# Shaping a nanobody against a MIP18 family-like protein

The target was a MIP18 family-like domain-containing protein from Actinomycetes.

Target sequence: MTTPTTPSPTTVADVEEAMRDVIDPELGINVVDLGLVYGIMLEQNTAVIDMTLTSAACPLTDVIEDQSAQALDGLVDGFRINWVWMPPWGPEKITSDGREQMRALGFNI

Starting nanobody, numbered sequentially along the chain: QVQLVESGGGLVQPGGSLRLSCAASGFLFDFYSMTWVRQAPGKGPEWIATIHVLGRTRYDDSTKGRFTISRDNAKNTLYLQMTSLKPEDTALYYCAKDKFPLGSLYSGDYDYRGPGTQVTVSS

Predicted structure:
């Protein structure tokens, strides 16, 4: 006898953790640890993600959009990425894990 | 204040070599892809080469094998080593900073450029 487990409601923290599966293809580091995710909101189980870019190239935004769709599949009813350019990105936005990975790549951070 | 200052240009005979430098200041040089562009009189700007923050490089076909882009992050300096120079290489050469940090080898968006250094290849 087993009863299916009802999933807990999705939180902002769950969305942030899922976004750690979204990888910058040039560096191989996730967008959260690179400090590219400026904010996350949930609006009626739709994720609204404020992100900045490391490149304005159209194919890169498509890659990030596709990876986000895969990472959030089954977690939210929908999502959209709000691409923002302010405030300008700086290395202070990189998480401690991101800094460690950047140092392994040779950055003086 | 972002500053890019090129040097190393001059007059050289065909087959000669020059090394261009681009001294950078006012931004976190290590975190940006950097690009060399040239412009001959009466022509549009011509992309030459880009070097990514991890040191990967991409070159225009016409100069591939003759020109080498490199960077020294400790000195905030970008270089272009030019060899086997031809009269067609005569142009103003300038460096450009990618608008976005950690950018792509394929980005064409620059927010700053230097005044350039003249390279003249003539007999």

Every structure and binding outcome here came from computation rather than experiment.

## The middle of CDR3

The first trial made the substitution Gly103Phe in the binder's CDR3, where glycine shared a backbone hydrogen bond with target Thr54. The variant was predicted to bind about as before, so the parent sequence, meaning the best design so far, stayed unchanged. The ring lay against target Asp24, Leu36 and Thr54, but the glycine's hydrogen bond disappeared, perhaps an even trade.

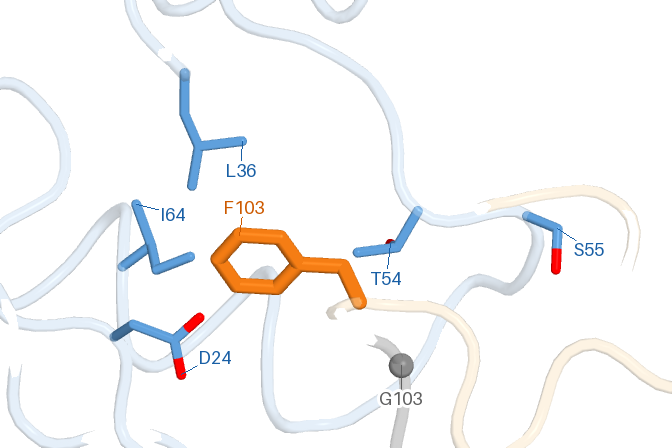
Gly103Phe, with the old residue in gray, the new one in orange and target Asp24, Leu36 and Thr54 in blue. Dashes in these pictures mark polar contacts in a single prediction; the text goes by what most predictions agree on, which may be fewer bonds.

Ser104Gln lengthened a CDR3 residue that only grazed target Glu26, Thr54 and Ser55. Predicted binding was on par with the parent sequence, and serine stayed. Glutamine merely brushed target Ser55 and Ala57, apparently finding no firm partner.

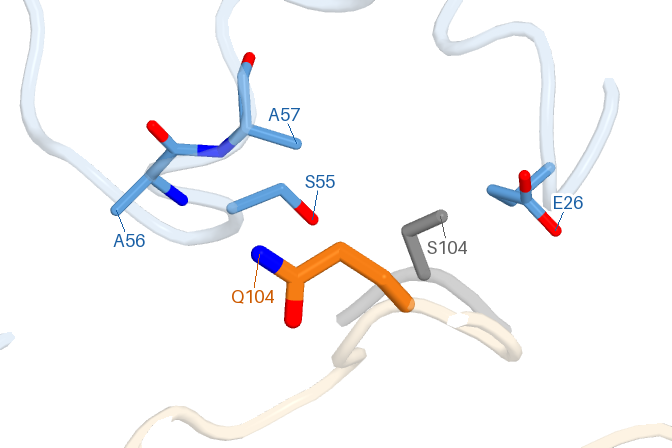
Ser104Gln beside target Glu26, Ser55 and Ala57.

## Across the three loops

In CDR2, Leu54Phe replaced a leucine nestled against target Leu27, Leu105 and Phe107. For this binder, the substitution was predicted to hinder binding, and it was dropped. No reliable bound structure emerged, though a rigid ring may fit this hydrophobic patch less well than leucine.

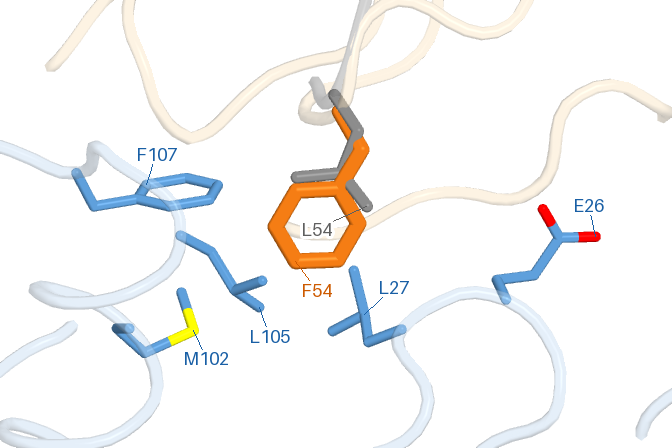
Leu54Phe among target Leu27, Leu105 and Phe107.

Leu105Ile and Gly108Tyr together changed two CDR3 residues that had no lasting contact with the target. The prediction was an improvement, and both entered the parent sequence. The backbone of Ile105 now hydrogen-bonded to target Glu26, while Tyr108 found no steady partner. The loop may have settled differently, but neither substitution could be credited alone.

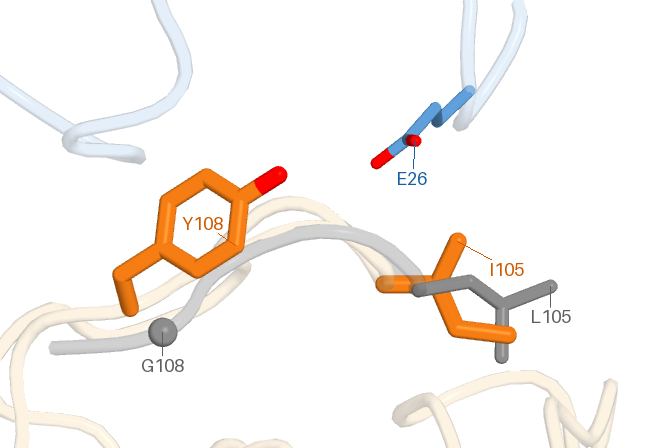
Leu105Ile and Gly108Tyr, shown with target Glu26.

Phe31His altered a CDR1 ring that touched target Trp89, Pro91, Met102, Phe107 and Ile109. With histidine in place, the binder was expected to hold far more loosely, so phenylalanine remained. The variant could not be placed with confidence. A polar ring probably suited these greasy neighbours poorly.

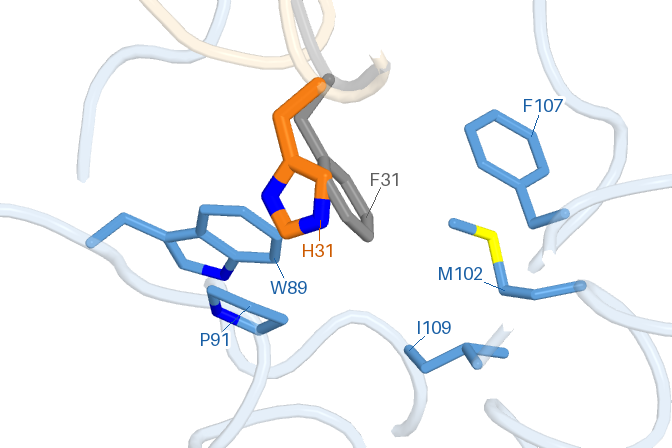
Phe31His laid onto the earlier design's pose, near target Trp89, Pro91, Met102, Phe107 and Ile109.

## CDR3 along target Thr54, Ser55 and Trp89

Gly103Lys returned to the glycine whose backbone bonded to target Thr54. Modelled binding was far looser than for the parent sequence, and lysine was discarded. There was no dependable structure to inspect. Since phenylalanine had been tolerated earlier, charge seemed a likelier problem than size alone.

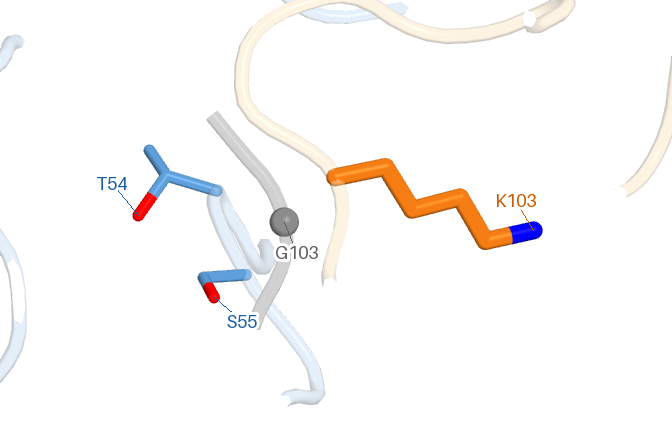
Gly103Lys beside target Thr54 and Ser55.

Phe100Trp enlarged a CDR3 ring resting on target Leu53, Thr54, Ser55 and Ala56. It helped predicted binding and was carried forward. Tryptophan touched only target Thr54 and Ser55, while binder Pro101 replaced binder Leu28 against target Pro91. The benefit may have come from a shift in how the loop sat.

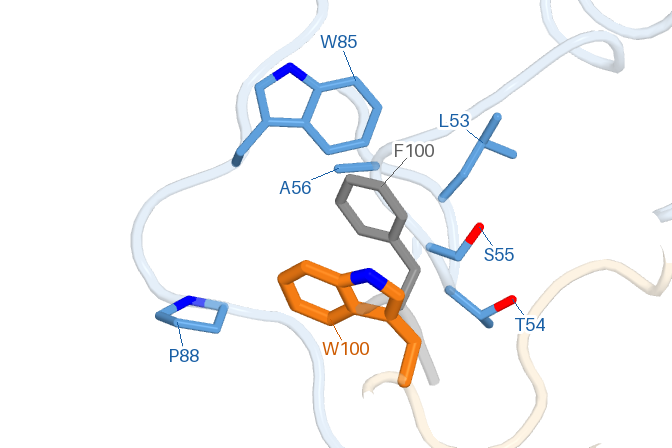
Phe100Trp with target Leu53, Thr54, Ser55 and Ala56.

Next door, Pro101Phe replaced the proline lying against target Trp89 and Pro91. The computed result was a large improvement, and Phe101 joined the parent sequence. It kept the same partners, while binder Phe31 lost contact with target Pro91. A broad aromatic face plausibly covered the tryptophan and proline rings better.

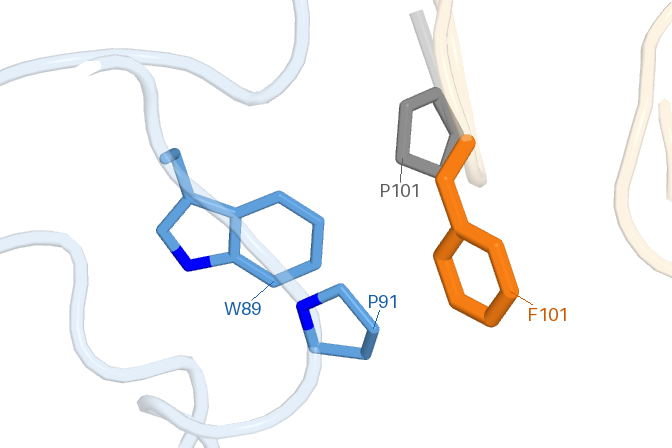
Pro101Phe against target Trp89 and Pro91.

Trp100Asn put a small polar residue in place of the tryptophan, which by then leaned only on target Ser55. With this change the binder was predicted to hold more tightly, and asparagine was kept. It touched the same serine, so the contacts did not explain the gain. Perhaps a large ring had become unnecessary beside binder Phe101.

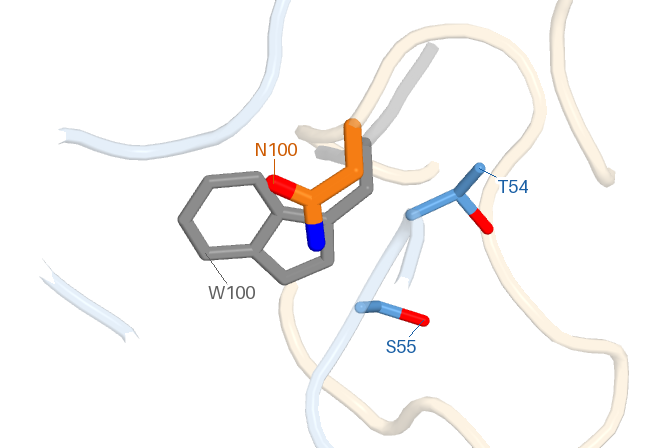
Trp100Asn near target Thr54 and Ser55.

## The hydrophobic patch and its edges

Phe31Leu changed the CDR1 ring that now rested on target Phe107 and Ile109. The binder was modelled as far weaker than the parent sequence, which stood. Leucine reached only target Phe107, and binder Phe101 picked up target Ile109. Together with the histidine result, this suggested that the position needed both size and hydrophobicity.

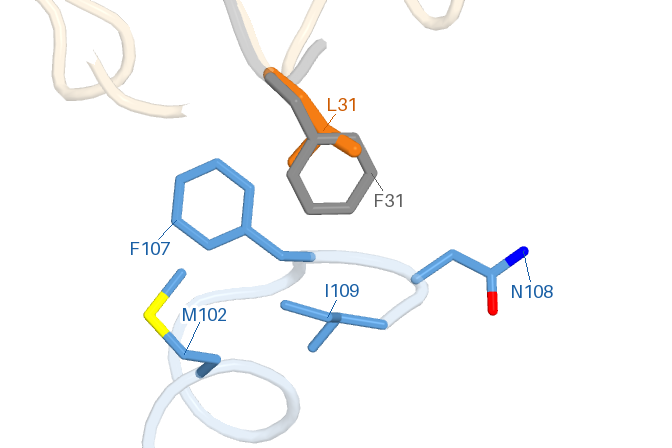
Phe31Leu with target Met102, Phe107 and Ile109.

Leu54His and Ser107Thr came as a pair. The CDR2 leucine sat against target Leu27, Leu105 and Phe107, while the CDR3 serine skimmed target Ser55. The pair was predicted to hinder binding severely, and neither was kept. The bound arrangement was uncertain. Histidine's polarity in a hydrophobic patch was a plausible cause, but threonine could also have contributed.

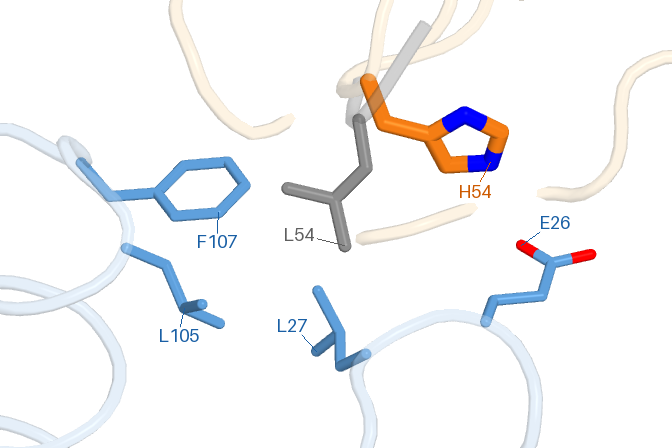
Leu54His among target Glu26, Leu27, Leu105 and Phe107.

Ser107Tyr changed only that binder serine at the edge of target Ser55. The prediction was a major setback, so serine stayed. No trustworthy structure resulted, and the faint original contact explained little. A bulky side chain might have crowded the interface or disturbed the shape of CDR3.

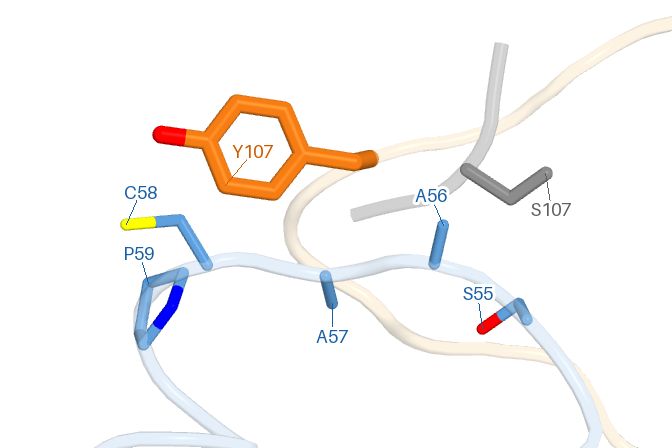
Ser107Tyr alongside target Ser55 through Pro59.

## Around target Glu26, Leu27 and Trp89

His52Asn and Phe101Met changed a CDR2 histidine touching target Glu26 and the CDR3 ring on target Trp89 and Pro91. With both in place, expected binding was far looser, and the pair was dropped. Asn52 hydrogen-bonded to the backbone of target Glu26, which also gained contacts from binder Arg56 and Ile105. Met101, however, kept only target Pro91. Losing the tryptophan contact may have mattered, though this trial could not separate the substitutions.

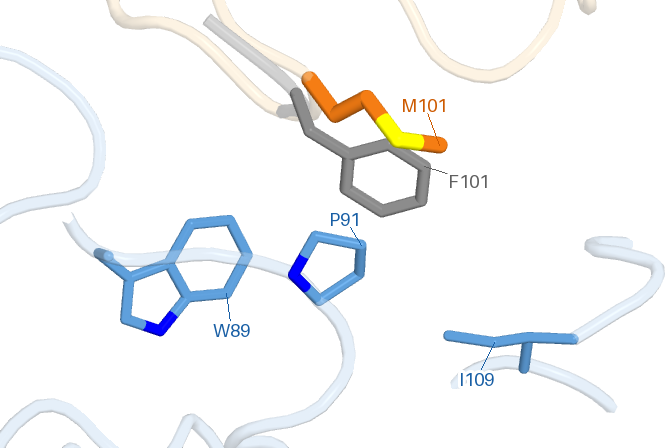
Phe101Met, one of the paired substitutions, with target Trp89, Pro91 and Ile109.

Leu54Asp and Ile105Leu replaced the CDR2 leucine on target Leu27, Leu105 and Phe107, and the CDR3 isoleucine whose backbone bonded to target Glu26. Computed binding fell far below that of the parent sequence, and both were discarded. The complex could not be modelled reliably. Burying aspartate's charge among hydrocarbons was the likelier cost, although the return to leucine at binder position 105 was not tested alone.

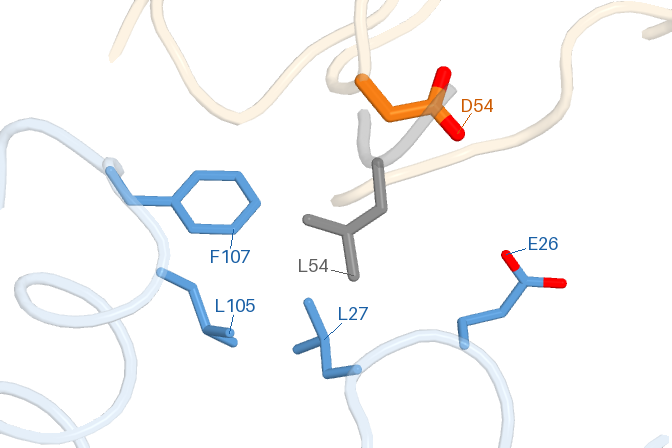
Leu54Asp facing target Leu27, Leu105 and Phe107.

Leu102Tyr altered a CDR3 residue surrounded by target Leu27, Thr54, Trp89, Met102 and Phe107, with its backbone hydrogen-bonded to that threonine. The substitution was predicted to hinder binding greatly, and leucine was retained. No convincing pose was found. The site was probably too snug or too nonpolar for a ring bearing a hydroxyl.

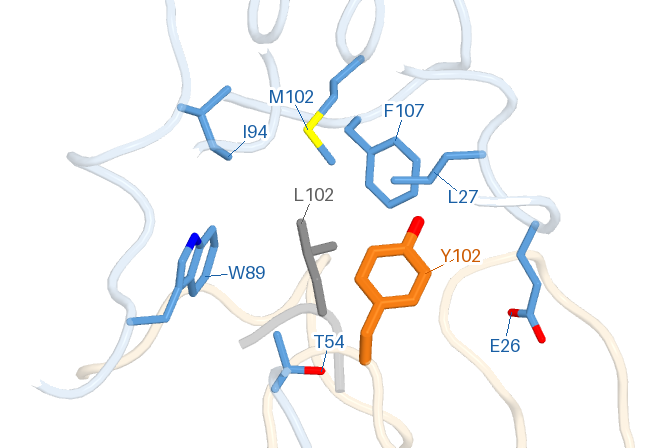
Leu102Tyr amid target Leu27, Thr54, Trp89, Met102 and Phe107.

Phe101Met, now alone, replaced the ring on target Trp89 and Pro91. This was a predicted setback, and phenylalanine stayed. Methionine again held target Pro91 without Trp89, and binder Leu102 lost target Leu27. A flexible chain apparently could not stand in for the flat ring. The loss was smaller than with the pair, suggesting that His52Asn had added a cost there.

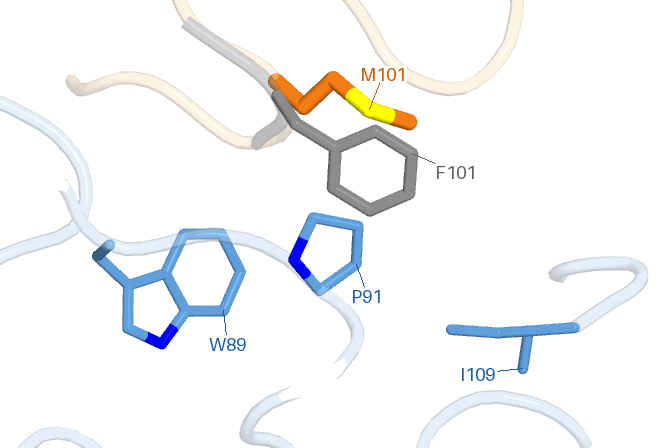
Phe101Met alone, with target Trp89, Pro91 and Ile109.

## The whole interface

The best design came from the Trp100Asn trial and was predicted to bind far better than the starting nanobody. Relative to that start, it carried Phe100Asn, Pro101Phe, Leu105Ile and Gly108Tyr.

Final sequence: QVQLVESGGGLVQPGGSLRLSCAASGFLFDFYSMTWVRQAPGKGPEWIATIHVLGRTRYDDSTKGRFTISRDNAKNTLYLQMTSLKPEDTALYYCAKDKNFLGSIYSYDYDYRGPGTQVTVSS

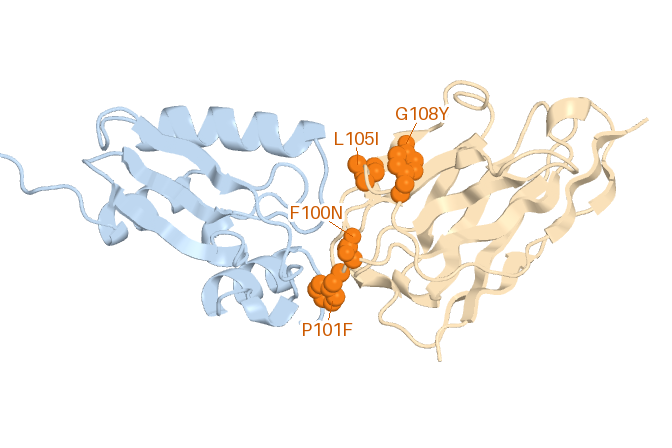
The final complex, with the target in pale blue, the binder in pale orange and side chains that differ from the start as orange spheres.

The predictions favored a binder that covered the target's hydrophobic surface with closely fitting side chains. That meant phenylalanine at 101 for target Trp89 and Pro91, and phenylalanine at 31 for target Phe107 and Ile109. It also meant leucines at 54 and 102 against target Leu27 and Phe107, with binder Val53 alongside.

The favored rim was more polar. Binder Asn100 met target Ser55, while binder His52, Ser104 and the Ile105 backbone engaged target Glu26. Binder Tyr106 added packing against target Leu60.

The predictions argued against histidine or leucine at binder position 31, larger rings at 54 and 102, methionine at 101, lysine at 103 and tyrosine at 107. Polar residues at 54 also looked unfavorable, though they were tried only in pairs.